Antibody Fv design against a pentapeptide repeat-containing protein

The target is a pentapeptide repeat-containing protein from uncultured Cetobacterium sp.: MYIGIEIFDKEIKKETYIEKNIIQSYFENCKFIEVNFIDCIFEDIIFENSTINLTKFNGCKFDNVKFKNCEIVGVNFSELSKFILDFSLEGTLIKYCTFIKLDLKKLKFIRNIIEETSFEECNMKEIIMENNKFKEVYFKNCDMRKGNFKDCSNLQVNPLNNNLKNAIFSLDSGILILKELGIKIEN

Starting Fv, numbered sequentially along each chain: VH: DVQLVESGGGLVQPGGSRKLSCSASGFTFDEYQMHWVRQAPEKGLEWVAYIESFSDPAYYADTVKGRFTISRDDPKNTLFLQMTSLRSEDTAMYYCVRVVLFGEDGDTYFWGQGTTLTVSS VL: DIVMTQATSSVPVTPGESVSISCRSSKSVERPFGDSRLYWFLQRPGQSPQLLIYRASNRASGVPDRFSGSGSGTAFTLTISRLEAEDVGVYYCMQGAGVPRTFGAGTKLELK

All structures and binding outcomes here are computed predictions, not assay results.

Variant 1 makes heavy E52P and light R31G. Heavy Glu52 touches target Ile5 and hydrogen-bonds to the Glu6 backbone, while light Arg31 rests on Tyr26 (residues without a chain name are the target's). The prediction places the pair below the incumbent, the starting design. Proline touches only Ile7 and glycine makes no steady contact, so either loss could explain the drop.

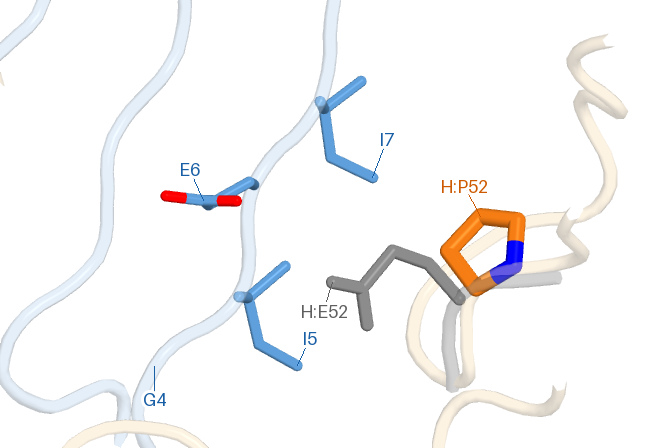
Heavy E52P near Ile5, Glu6 and Ile7, with the old side chain gray, the new one orange and target residues blue. These views use one predicted model apiece and draw its polar contacts as dashes; the discussion ignores those that don't recur across predictions.

Variant 2 makes heavy S53N and F54T. Heavy Ser53 touches Tyr2, and heavy Phe54 sits among Tyr2, Ile5, Ile7, Ile12, Tyr17, Ile22 and Phe27. The predicted grip loosens sharply, and no reliable pose emerges. Threonine is probably too small and polar for this hydrophobic patch.

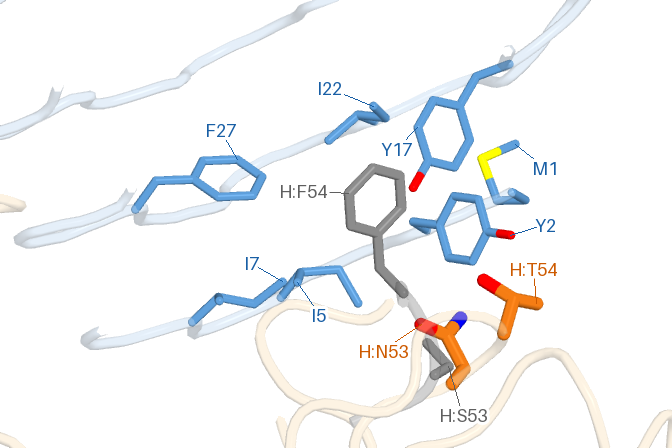
Heavy F54T and S53N near Tyr2, Ile5 and Tyr17, overlaid on the earlier pose.

Variant 3 makes heavy E31Q, Y50G and E52R. Heavy Glu31 hydrogen-bonds to the backbone of Met1, and heavy Tyr50 and Glu52 to that of Glu6. Swapping these in is expected to leave a much weaker binder. Its placement is uncertain, but disrupting the hold on the Glu6 backbone is a plausible cause.

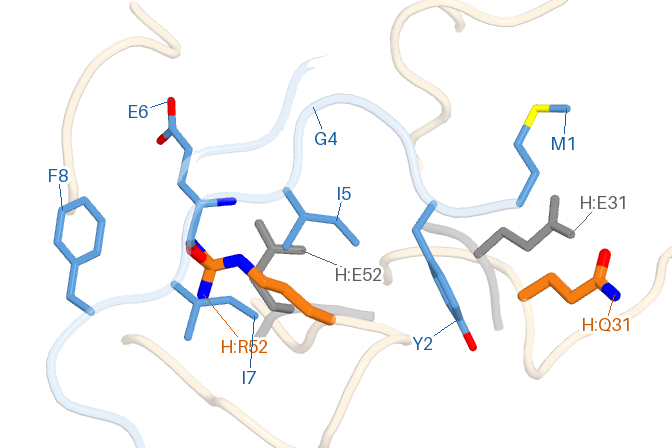
Heavy E52R and E31Q near Met1, Ile5 and Glu6.

Variant 4 makes heavy E31S, P57R and F102L, replacing residues that touch Met1, Ile7 and Lys10, and Gln24, respectively. Against the incumbent, it ranks far lower for predicted binding. No dependable pose results, though arginine at heavy 57 might be repelled by Lys10.

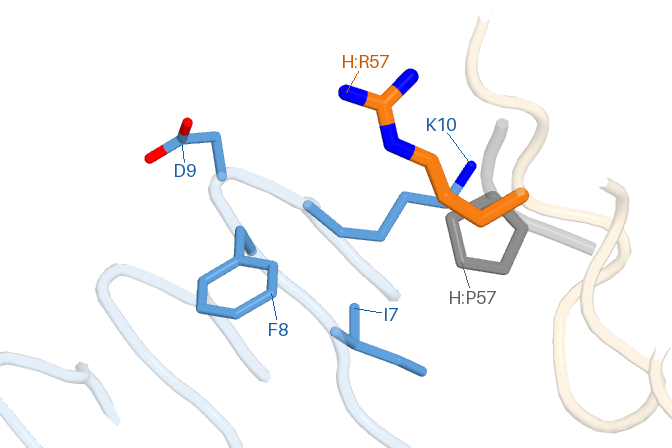
Heavy P57R near Ile7 and Lys10.

Variant 5 makes heavy F102Y with light F33H and R101F. Heavy Phe102 touches Gln24, light Phe33 covers Gln24, Ser25, Asp44 and Ile46, and light Arg101 forms a salt bridge with Glu6. The calculation puts it below the incumbent. Tyrosine adds Gly4, but histidine keeps only Ser25 and Ile46. The lost bridge, which phenylalanine cannot supply, is a likely cost.

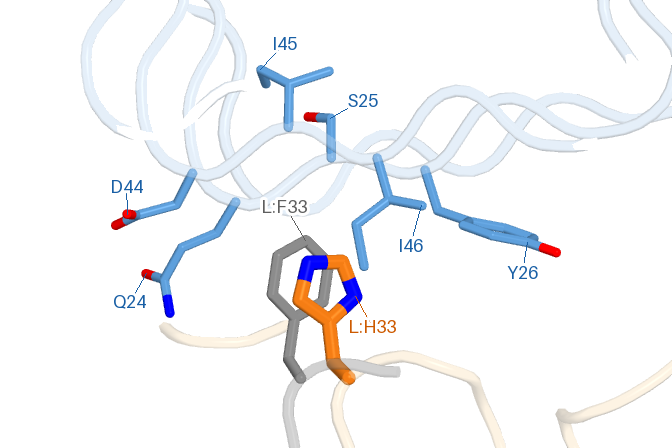
Light F33H near Ser25, Asp44 and Ile46.

Variant 6 makes heavy E52R and F54Y with light F33L, replacing contacts with the Glu6 backbone, the hydrophobic patch and the Ile46 area. The modelled grip loosens greatly. With no trustworthy pose, the cause is open, although tyrosine's hydroxyl may fit the patch poorly.

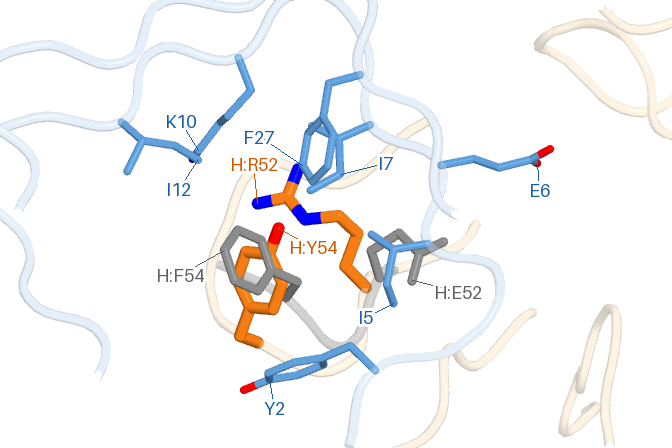
Heavy F54Y and E52R near Ile5, Glu6 and Ile7, overlaid on the earlier pose.

Variant 7 makes heavy S53N and F102R with light R37P. The old residues touch Tyr2, touch Gln24 and bridge to Glu6, respectively. These changes are predicted to give a much weaker binder. Both heavy replacements keep their partners, but proline loses the bridge and light Arg31 leaves Tyr26. These losses probably outweigh a new hydrogen bond from heavy Ser55 to Glu15.

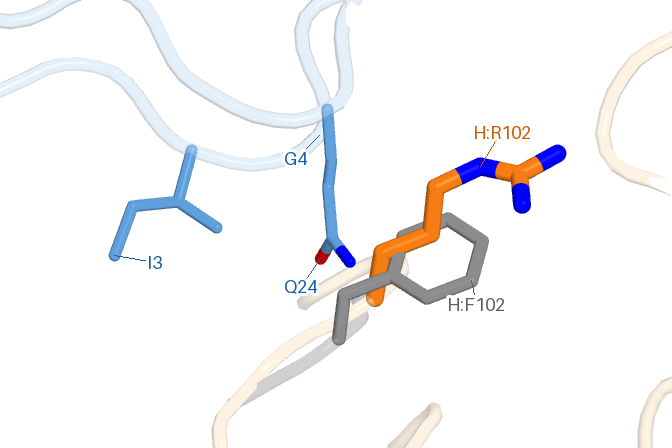
Heavy F102R near Gly4 and Gln24.

Variant 8 makes heavy E31S, S55R and P57F. The old residues contact Met1, Ile12, and Ile7 and Lys10, respectively. Compared with the incumbent, it ranks higher for predicted binding, and all three changes carry forward. Heavy Arg55 bridges to Glu15, heavy Phe57 spans Ile7, Lys10 and Ile12, and the heavy Ala58 backbone hydrogen-bonds to Lys10. Charge pairing and broader packing probably both help, offsetting the loss of Met1 and heavy Phe54's release of Ile22 and Phe27.

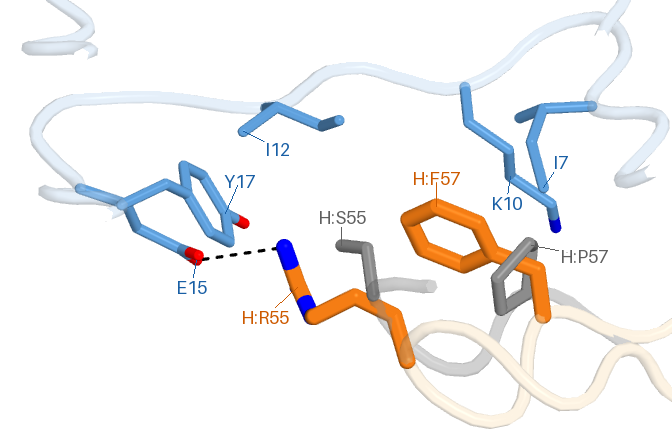
Heavy P57F and S55R near Ile7, Lys10, Ile12 and Glu15.

Variant 9 makes heavy Q33L, F54L and F102V. Heavy Gln33 grazes Glu6, heavy Phe54 occupies the patch, and heavy Phe102 touches Gln24. The prediction falls far below the incumbent. Valine keeps Gln24 and heavy Leu33 only brushes the target. Heavy Leu54 retains Tyr2 and Tyr17 but loses the isoleucines, suggesting that hydrophobicity alone cannot replace the ring's reach.

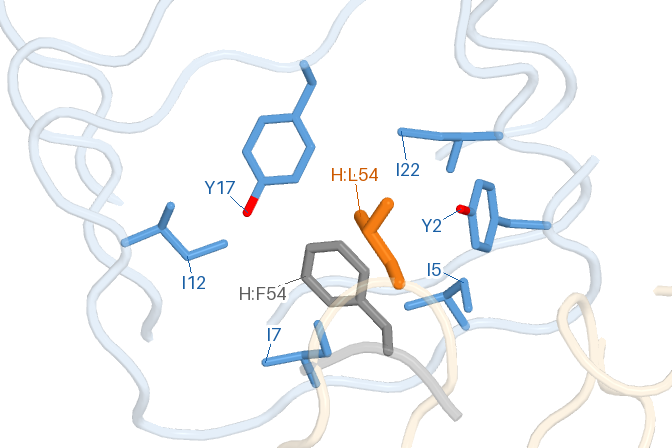
Heavy F54L near Tyr2, Ile5, Ile7, Ile12 and Tyr17.

Variant 10 makes heavy F57L and light R31L. Heavy Phe57 covers Ile7, Lys10 and Ile12, while light Arg31 rests on Tyr26 and, in this incumbent, bridges to Glu6. The predicted grip slackens severely. The leucines keep the other contacts but lose Ile12 and the bridge, probably for lack of reach and charge, respectively.

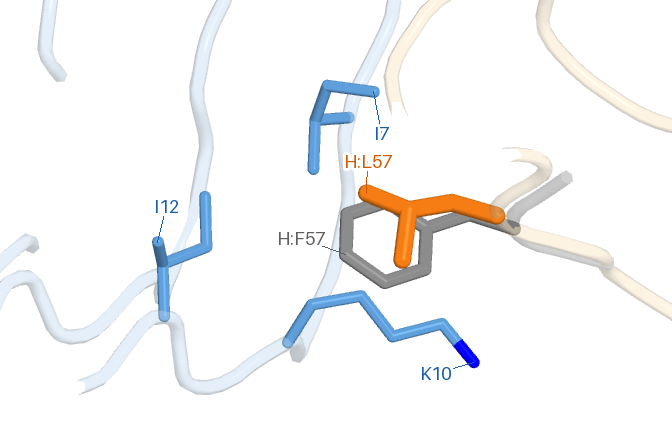
Heavy F57L near Ile7, Lys10 and Ile12.

Variant 11 makes heavy E52D with light F33I and R37F. Heavy Glu52 lies along Ile5, Glu6 and Ile7, light Phe33 now touches Asp44, Ile46, Asn64 and Lys66, and light Arg37 bridges to Glu6. The swap is expected to weaken binding. Aspartate keeps only Ile7, apparently too short to bond to the Glu6 backbone. Isoleucine keeps only Ile46 and the bridge disappears, so the cost may be shared.

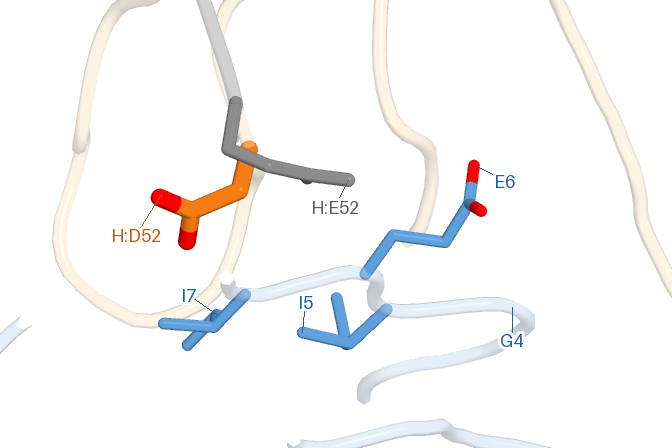
Heavy E52D near Ile5, Glu6 and Ile7.

Variant 12 makes heavy Y50V and F54D, replacing a hydrogen-bond donor to the Glu6 backbone and the ring in the patch. It ranks far below the incumbent for computed binding, with no credible pose. Valine has no hydroxyl to donate, and burying aspartate among isoleucines is probably costly.

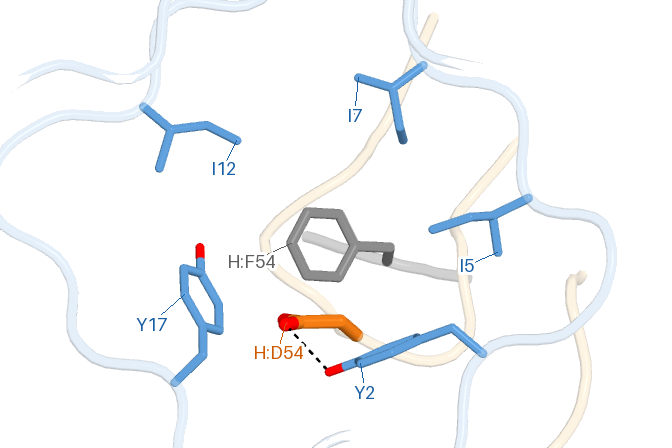
Heavy F54D near Tyr2, Ile5, Ile7, Ile12 and Tyr17.

Variant 13 makes heavy T108K and light F33E. Heavy Thr108 has no steady target contact, while light Phe33 touches Asp44, Ile46, Asn64 and Lys66. The calculation places it above the incumbent, and both changes carry forward. Glutamate keeps Ile46 and forms a salt bridge with Lys66, a plausible source of the gain. Heavy Lys108 makes no steady contact either, though an indirect contribution remains possible.

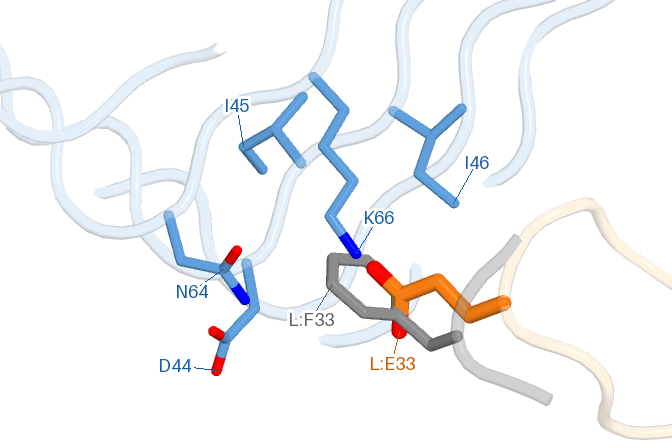
Light F33E near Ile46 and Lys66.

Variant 14 makes light P32K and E33M. Light Pro32 touches Tyr26, Ile46 and Lys68, and light Glu33 touches Ile46 and bridges to Lys66. The modelled grip stays about the same, and the incumbent remains. Lysine keeps only Ile46, methionine has no steady partner, and light Arg31 gains packing on Glu6. The contacts do not explain the tie, which suggests the Lys66 bridge is dispensable.

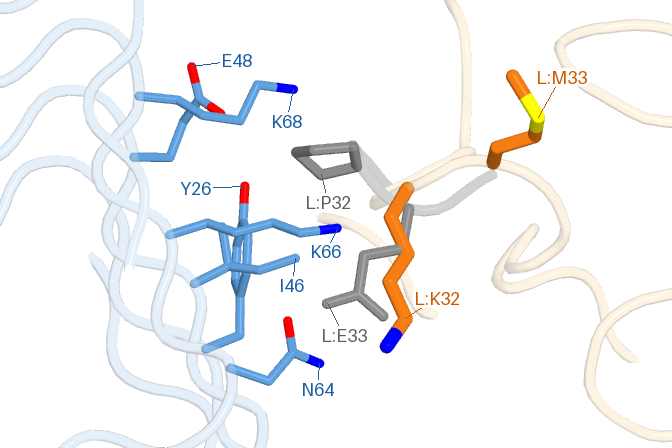
Light P32K and E33M near Tyr26, Ile46, Lys66 and Lys68.

Variant 15 makes heavy F54Y and Y59I. Heavy Phe54 occupies the patch, while heavy Tyr59 lies against Phe8 and Lys10 and hydrogen-bonds to the Phe8 backbone. The result is predicted to be a far weaker binder, with no reliable placement. Adding a hydroxyl to the patch and removing one beside Phe8 could each be responsible.

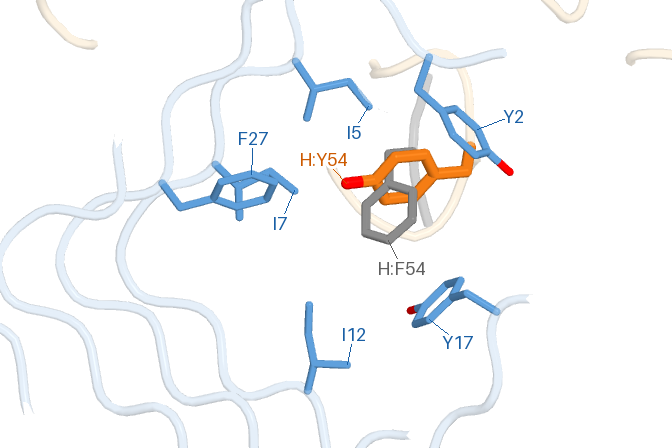
Heavy F54Y near Tyr2, Ile5, Ile7 and Tyr17.

Variant 16 makes heavy F57I and light R31M, replacing the ring over Ile7, Lys10 and Ile12 and an arginine contacting Glu6 and Tyr26. Beside the incumbent, it ranks much lower for predicted binding. As in variant 10, the Ile12 contact and the salt bridge vanish, here along with heavy Ala58's bond to Lys10. Reach and charge again seem to matter, though neither is tested alone.

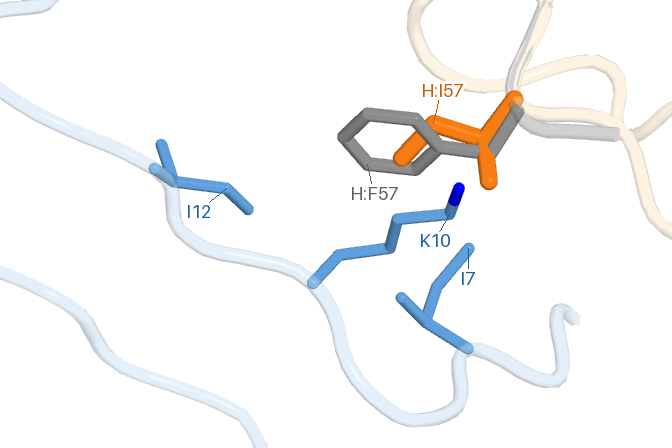
Heavy F57I near Ile7, Lys10 and Ile12.

Variant 17 makes heavy F57Y and L101P. Heavy Phe57 covers Ile7, Lys10 and Ile12, and heavy Leu101 touches Gly4 and Glu6. The prediction puts it below the incumbent. Proline keeps both partners, but tyrosine loses Ile12, so a ring alone seems insufficient. Heavy Ala58's bond to Lys10 and light Arg37's bridge also disappear, apparently outweighing new hydrogen bonds to Gly4 and Gln24.

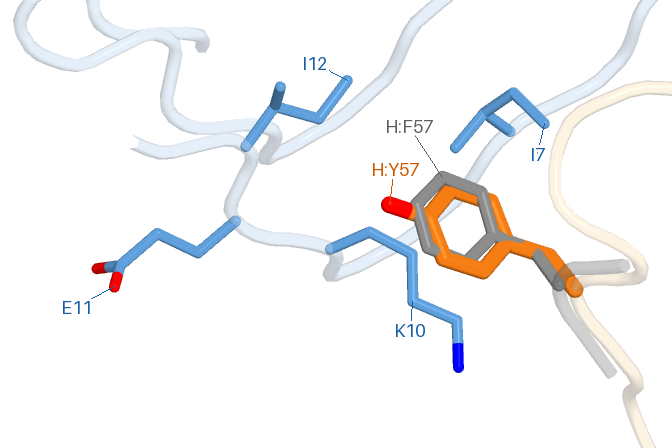
Heavy F57Y near Ile7, Lys10 and Ile12.

The best design is variant 13, carrying heavy E31S, S55R, P57F and T108K with light F33E. It has a confidently modelled interface and is predicted to bind far better than the start.

Final sequence: VH: DVQLVESGGGLVQPGGSRKLSCSASGFTFDSYQMHWVRQAPEKGLEWVAYIESFRDFAYYADTVKGRFTISRDDPKNTLFLQMTSLRSEDTAMYYCVRVVLFGEDGDKYFWGQGTTLTVSS VL: DIVMTQATSSVPVTPGESVSISCRSSKSVERPEGDSRLYWFLQRPGQSPQLLIYRASNRASGVPDRFSGSGSGTAFTLTISRLEAEDVGVYYCMQGAGVPRTFGAGTKLELK

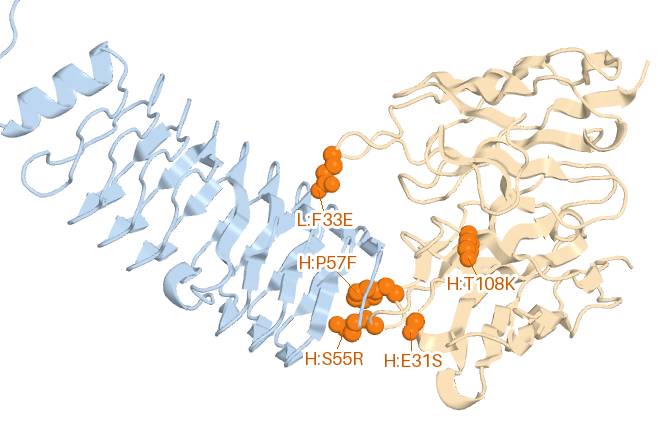
The final complex, with target pale blue, binder pale orange and side chains that differ from the start as orange spheres.

Because changes come in groups, preferences at single positions are inferences. The predictions favor an interface built on heavy CDR2, with phenylalanine at heavy 54 against Tyr2, Ile5, Ile7, Ile12 and Tyr17, and at heavy 57 across Ile7, Lys10 and Ile12. Heavy Tyr50, Glu52 and Tyr59 supply hydrogen bonds to the target backbone at Glu6 and Phe8. Heavy Glu52 appears worth keeping despite its like charge near Glu6.

The predictions also favor arginines at light 31, 37 and 101 around Glu6, and at heavy 55 facing Glu15. Light 32 and 33 look more tolerant, with glutamate at 33 a useful option opposite Lys66. They argue against smaller, charged or hydroxyl-bearing replacements for heavy Phe54 and Phe57, against losing the backbone hydrogen bonds, and against removing positive charge around Glu6.